Reading a minibinder's interface with a ferredoxin

A tryptophan, with a proline and isoleucines for company and a run of acidic side chains nearby, marks a helical site on our target, a ferredoxin from Bacteroidota. Every structure and outcome here comes from computation, not from measurement.

The target sequence: MAKPNPQLISAIERTVLKLQTGAPYEWGHMGACNCGNLAQELTKLTKGEIHQYAMQRHGDWNEQLIDYCPTSGYPMDLMISKMIDAGLSIDDLAHLERLSDQTILRQIPKERRDKMNQNSREDVILYMQTWANLLREKWIENQEISDALRVEKKLNQPALV

The starting minibinder, 74 residues long: SIEEKFEEVMLQILKITAEQINRFIKENAKELTSKQKINLYFNIWDKYKTAGDQAKADYFNEEMRKVWRRWKAQ

In silico complex, binder last:
Amino acid sequence: MAKPNPQLISAIERTVLKLQTGAPYEWGHMGACNCGNLAQELTKLTKGEIHQYAMQRHGDWNEQLIDYCPTSGYPMDLMISKMIDAGLSIDDLAHLERLSDQTILRQIPKERRDKMNQNSREDVILYMQTWANLLREKWIENQEISDALRVEKKLNQPALV
Amino acid sequence: SIEEKFEEVMLQILKITAEQINRFIKENAKELTSKQKINLYFNIWDKYKTAGDQAKADYFNEEMRKVWRRWKAQ
């Protein structure tokens, strides 16, 4: 699961909003698929720019994720590096393309998740909003834990003498 | 419906003031779910954090965490 942070959570939810309001959704188009739409929000690249970068190499998102090299100099790899810097992993992106992360899917009722189609706008929206909600909940929990640890640390420190 | 009101507010979140969002949440507190309240507080927090308004950002972060604590205590 991606590292929870506000930038990533907001990018996922902006992607959801754009898909809800009719943004192009084209499974197989590198800039307008599941990962491509998220990449637009994290990188400010257009759908056409993302597709053009992907076409400088070969393969779909999953194949290019397997071949990812952070020092290659290819624009596609630089774009993926920017997404990783935002808190994503390679596995998060591969799962997003297939709607396959079981931690996310377990939040969706079994009858509904059994009908999920990786090429459906409505199913991508559900998956991504579920993902954003999980990341937000974990981000809040991390703040609570961090503050509790700081309080505990202060209470355990020797008093000033 | 509360779902429609929630979605409308989310579409306008960048334009909504702190006073307007507090009124919306107060007026709809019984109908809004904990997850919806958290989502609203998160987005208004993010707006004020980005704008550099630390006082409002801290206020909404704490309101969001209060909803989280109550929800988890159930």

Each mutant is built from, and compared with, the best design so far, called the incumbent. Substitutions are always in the binder.

Q: Does predicted binding survive F42L+R65Q intact? F42, on binder helix 3, rests against target P6, I9, R136 and W139. R65, on helix 4, hydrogen-bonds to the backbone of target Q143 and forms salt bridges with E144 and D147.

A: No, it is predicted to weaken sharply, and the binder cannot be placed reliably. Losing the ring, the charge or both could be responsible.

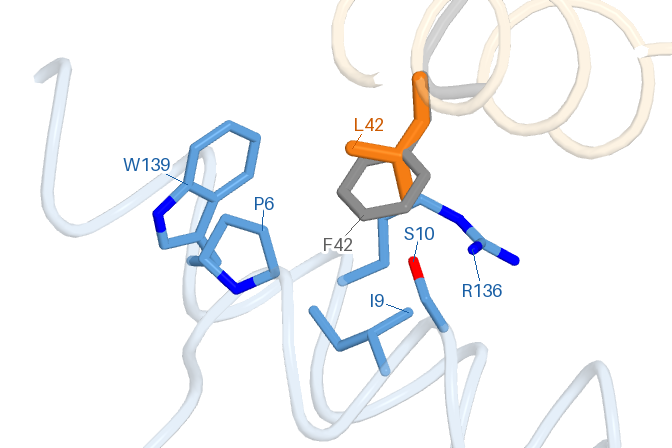
F42L laid onto the incumbent's pose, with the old side chain gray, the new one orange, and target P6, I9, R136 and W139 blue. Each close-up shows one of several predicted models, with close polar atoms joined by dashes; the text goes by what most predictions agree on, which may be fewer bonds.

Q: What consequence does N61L+R65S have for modelled binding? N61, on helix 4, hydrogen-bonds to target Q143, beside R65's salt bridges.

A: Modelled binding becomes much weaker. L61 leans on target W139 and S65 hydrogen-bonds to E144. Short, neutral serine probably cannot replace an arginine that pairs with both E144 and D147, though N61L may share the blame.

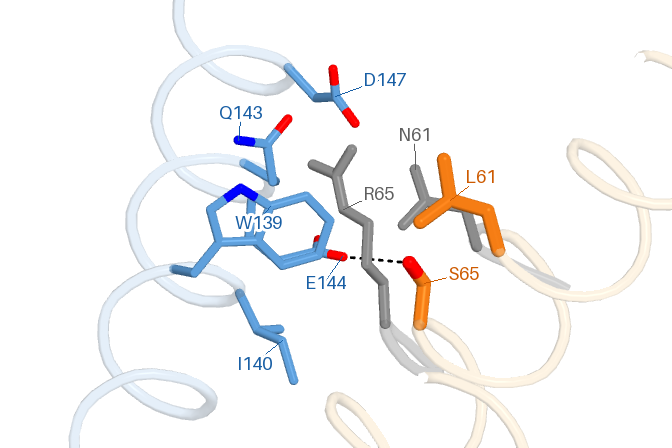
N61L+R65S near target W139, Q143, E144 and D147.

Q: Suppose L14Q+W68F were introduced. What would happen to predicted binding? L14, on helix 1, has no lasting target contact, while W68, on helix 4, lies against target E137, I140, E141 and E144.

A: It is predicted to improve, and this mutant becomes the incumbent. Q14 still has no steady partner and F68 keeps the tryptophan's neighbours, so the contacts do not explain the gain. The smaller ring may simply fit more comfortably.

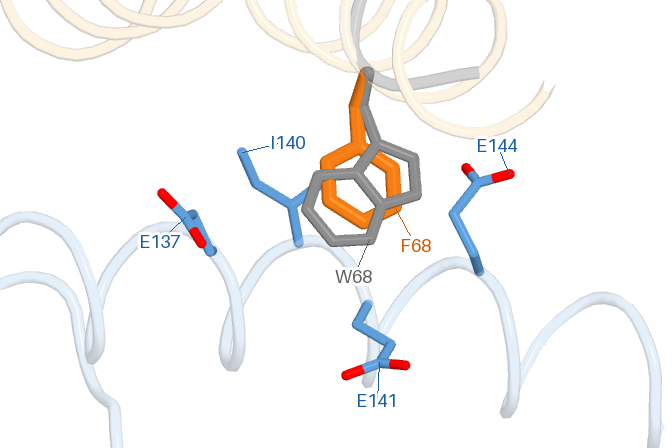
W68F among target E137, I140, E141 and E144.

Q: Does computed binding survive F42Y+M64E+R65L intact? M64, on helix 4, covers target W139 and I140, while F42 also meets W139 and R65 pairs with the target's acids.

A: No, computed binding falls steeply, with no dependable arrangement of the complex. A carboxylate against nonpolar side chains and a lost positive charge are both plausible costs.

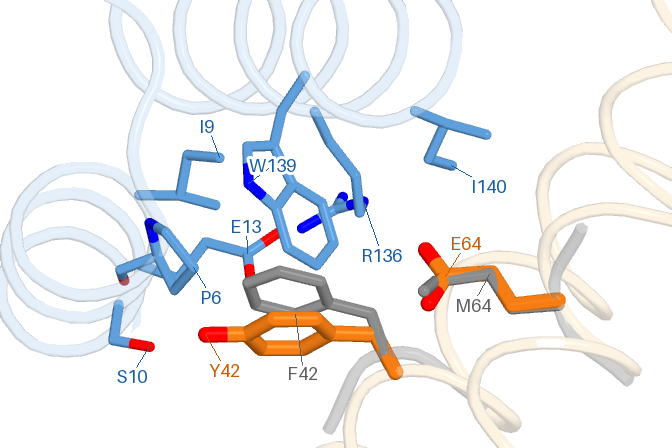
F42Y+M64E overlaid on the incumbent's pose, with target P6, I9, R136, W139 and I140.

Q: What does K35Q+F42Y+R65Q do to expected binding? K35, on helix 3, only grazes target E137 in the incumbent. F42 and R65 keep their partners around target W139 and E144.

A: Expected binding becomes far weaker, and the binder's position is uncertain. This happens with M64 untouched, so suspicion falls on the tyrosine's added hydroxyl and the removal of positive charges near an acidic surface.

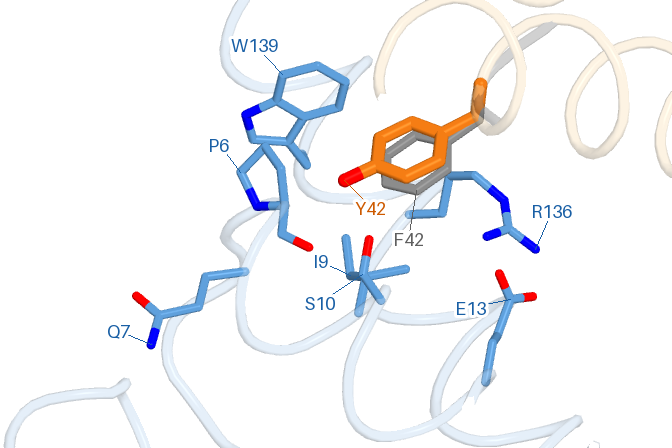
F42Y placed on the incumbent's pose, beside target P6, I9, E13, R136 and W139.

Q: Suppose the binder carried K35L+F42A, changing the lysine that brushes target E137 and the ring lodged against P6, I9, R136 and W139. What would the prediction be?

A: Binding is predicted to weaken greatly, and the binder docks differently. A42 has no stable contact, and L35 meets target E152. A methyl group probably fills too little of the ring's space to hold the original arrangement.

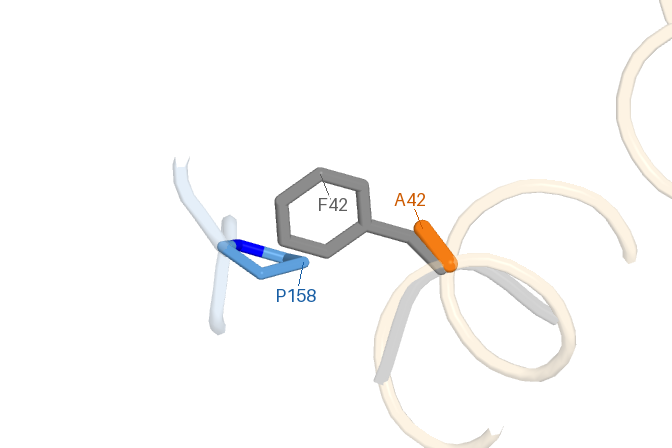
F42A with the old binder laid onto the new pose, showing target P158.

Q: Does modelled binding survive L11I+F42V+M64L intact? L11, on helix 1, touches target L17, while F42 and M64 share target W139.

A: No, modelled binding drops heavily, leaving no trustworthy pose to inspect. All these substitutions remain hydrophobic, which suggests that side-chain shape and reach matter as well as greasiness.

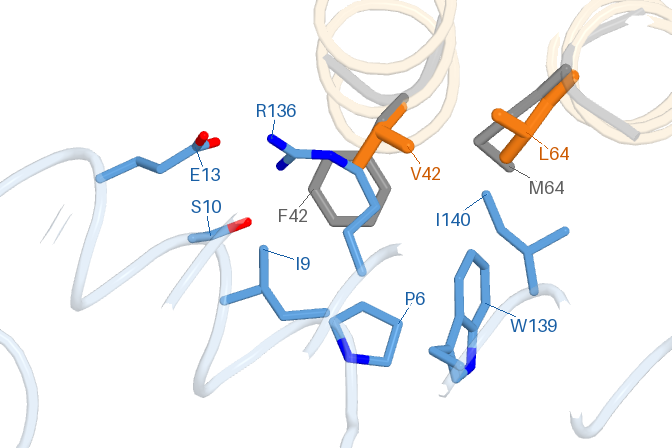
F42V+M64L superimposed on the incumbent's pose, with target P6, I9, R136, W139 and I140.

Q: What consequence does R65Y+F68L have for predicted binding? R65 engages target Q143, E144 and D147, and F68 covers target I140 and the surrounding glutamates.

A: Predicted binding becomes much weaker, and no convincing complex emerges. Tyrosine cannot form arginine's salt bridges and leucine lacks a flat face, so either may contribute.

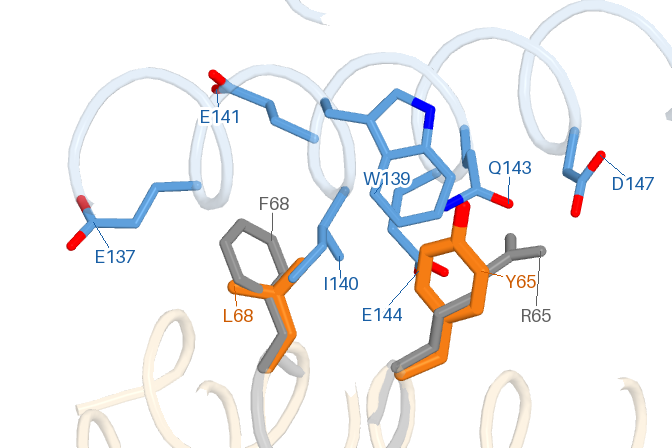
R65Y+F68L set onto the incumbent's pose, near target I140, E141, Q143, E144 and D147.

Q: Suppose W45Y+D46M+K49Y were made along helix 3. How would computed binding respond? W45 lies against target P6 and W139, D46 hydrogen-bonds to target S10, and K49 has no regular partner.

A: Computed binding improves, making this the incumbent. Y45 keeps the tryptophan's contacts, M46 settles against target P6 and S10, Y49 hydrogen-bonds to target Q7, and F42 now also reaches S10. Fuller coverage of this target helix may explain the gain, though no substitution can be credited alone.

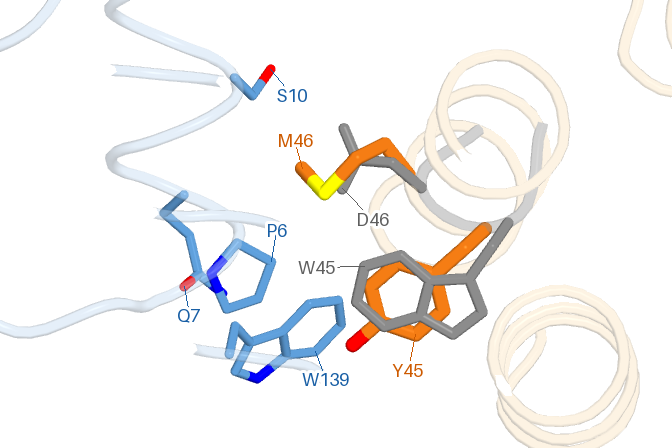
W45Y+D46M beside target P6, Q7, S10 and W139.

Q: Does expected binding survive F42M+R69M intact? F42 now contacts target P6, I9, S10, R136 and W139. R69, on helix 4, forms a salt bridge with target E144.

A: No, it is expected to weaken severely, and the new contacts are too uncertain to read. Flexible methionine may stand in poorly for a rigid ring, and at position 69 it removes a charge.

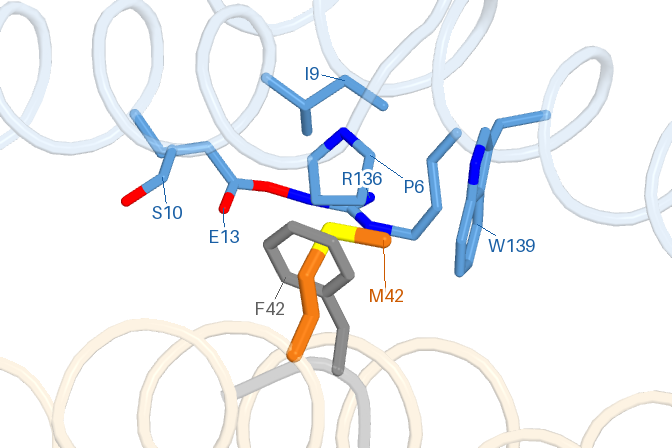
F42M with target P6, I9, S10, R136 and W139.

Q: What does F42V+R69Y mean for modelled binding? It replaces the same ring beside target W139 and the same arginine paired with E144.

A: Modelled binding becomes far weaker, again without a settled pose. Small, branched valine probably leaves space unfilled, while tyrosine offers the glutamate no opposite charge.

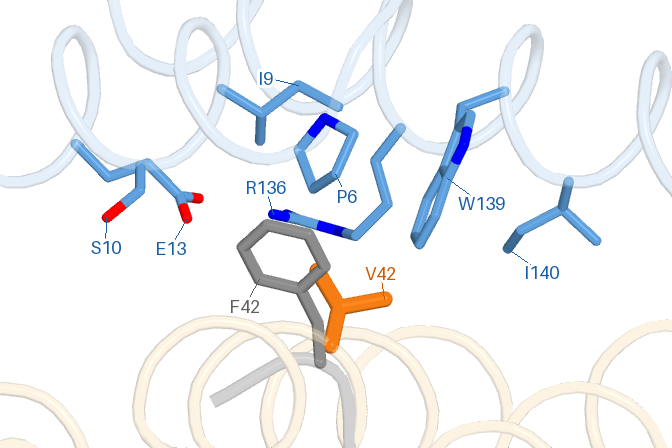
F42V mapped onto the incumbent's pose, among target P6, I9, R136, W139 and I140.

Q: Suppose I38F+Y45F+M64E were introduced. What would happen to predicted binding? I38, on helix 3, rests on target R136, Y45 on target P6 and W139, and M64 on target W139 and I140.

A: It is predicted to weaken. F38 spreads across target R136, E137 and I140, F45 keeps its neighbours, and binder K72 gains a salt bridge to E137. However, E64 touches only I140, and Y49 loses its bond to target Q7. Exchanging methionine's cover of W139 for a charge may outweigh the additions.

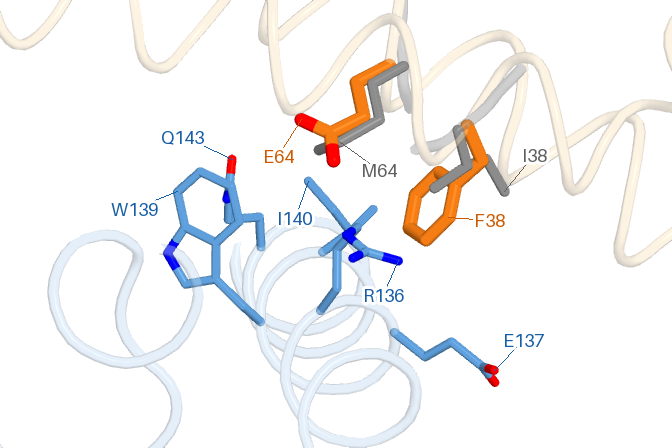
I38F+M64E near target R136, E137, W139 and I140.

Q: Does computed binding survive Y45W+F68Y intact? Y45 sits against target P6 and W139, and F68 now against target I140 and E141.

A: No, computed binding weakens. W45 keeps the same partners, and Y68 adds contact with target E137 and a hydrogen bond to E141. Meanwhile F42 parts from target S10, and Y49 from Q7. The new bond may not repay those losses or the cost of taking water from a hydroxyl.

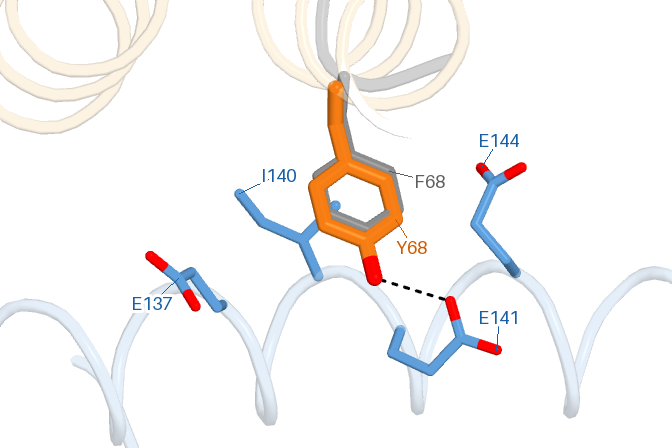
F68Y beside target E137, I140, E141 and E144.

Q: What consequence does I13T+F42M+F68Y have for expected binding? I13, on helix 1, skims target L17, F42 nestles among target P6, I9, S10, R136 and W139, and F68 covers target I140 and E141.

A: Expected binding becomes much weaker. T13 has no persistent contact, Y68 again hydrogen-bonds to E141, and M42 keeps P6, I9 and W139 but loses S10 and R136. The previous mutant carries F68Y with less harm, which hints that losing the ring at 42 adds to the damage.

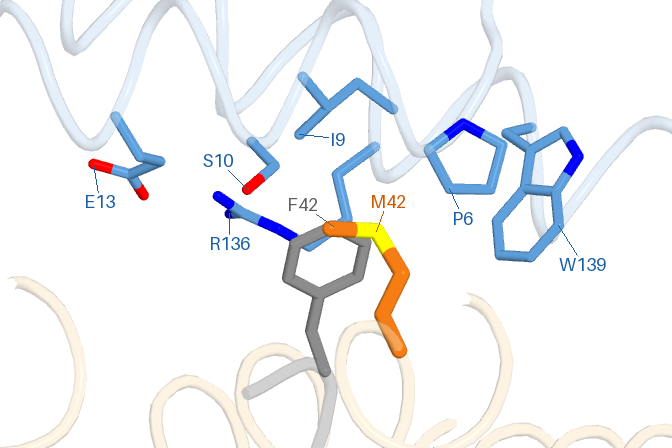
F42M surrounded by target P6, I9, S10, R136 and W139.

Q: Suppose K35Y+R65L replaced the lysine at the edge of target E137 and the arginine holding Q143, E144 and D147. How would modelled binding fare?

A: Modelled binding weakens greatly. Y35 only brushes target Q129 and N133. L65 lies against target I140 and Q143 without arginine's polar bonds, a likely source of the loss. Binder I38 and N39 also slip off target R136, and binder W71 off E137.

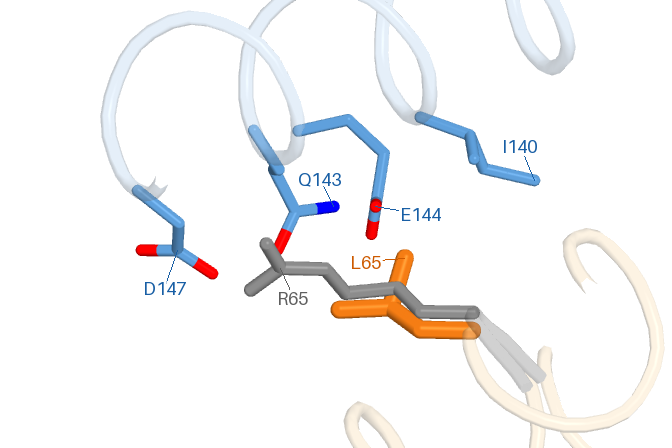
R65L with target I140, Q143, E144 and D147.

Q: Does predicted binding survive F42W+R69K intact? F42 spans the surface from target P6 to W139, and R69 pairs with target E144.

A: No, it is predicted to weaken. K69 preserves the salt bridge, and W42 keeps most of the ring's contacts, dropping target S10 and adding a hydrogen bond to E13. Binder I38 and N39 lose target R136, so the larger ring may be nudging helix 3 aside.

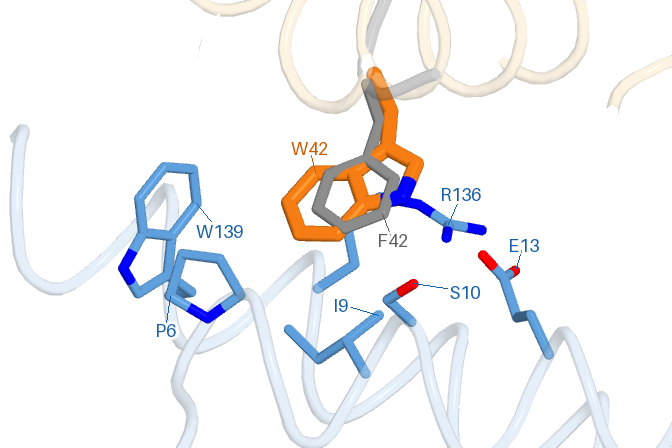
F42W among target P6, I9, S10, E13, R136 and W139.

Q: What does Q14F+R65M+F68R do to computed binding? Q14 lightly touches target R14 and L17, R65 holds target Q143, E144 and D147, and F68 rests on target I140 and E141.

A: Computed binding becomes weaker. F14 lies against target E13, R14 and L17, M65 against I140 and Q143, and R68 forms salt bridges with target E137 and E144. The relocated charge may partly compensate, but it does not restore the bonds to D147 or the Q143 backbone.

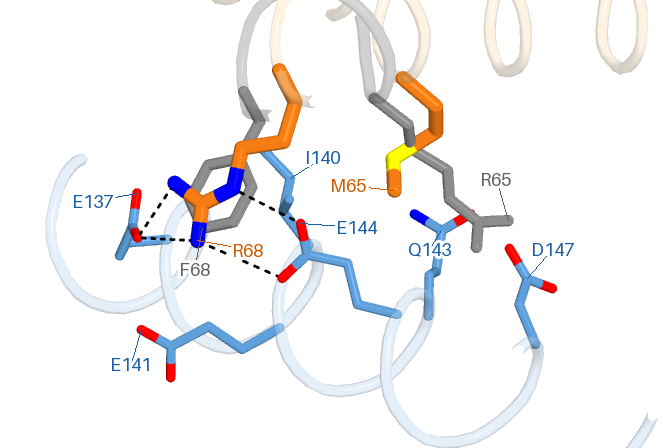
R65M+F68R near target E137, I140, Q143, E144 and D147.

The best design overall is therefore the incumbent carrying L14Q+W45Y+D46M+K49Y+W68F. It is predicted to bind far better than the start, with a confidently modelled interface.

Its sequence: SIEEKFEEVMLQIQKITAEQINRFIKENAKELTSKQKINLYFNIYMKYYTAGDQAKADYFNEEMRKVFRRWKAQ

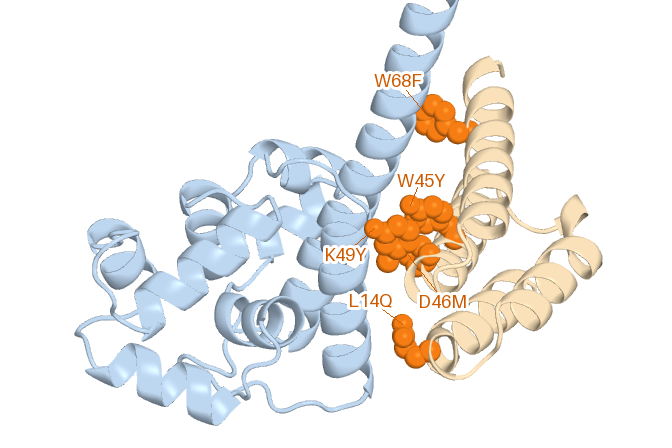
The whole final complex, with the target pale blue, the binder pale orange, and side chains that differ from the start as orange spheres.

The predictions favor a binder whose helices 3 and 4 cover the nonpolar patch around target W139 and bring positive charge to the neighbouring acids. Phenylalanine suits position 42, against target P6, I9, S10, R136 and W139. Arginine suits position 65, where it reaches the target's Q143 backbone, E144 and D147. Every mutant that replaces either one fares worse, although neither is ever changed alone.

Around these, the predictions favor methionine at 64 over target W139 and I140, phenylalanine at 68 over I140 and E141, and a positive side chain at 69 beside E144. Binder Y45, M46 and Y49 are favored as a group along target P6, Q7 and S10. Binder I38 and N39 on target R136, N61 on Q143 and W71 on E137 complete the interface.

The same predictions argue against shrinking, enlarging or hydroxylating the ring at 42, neutralizing 65, or placing an acid at 64. Extra contacts elsewhere do not make up for such changes in these mutants.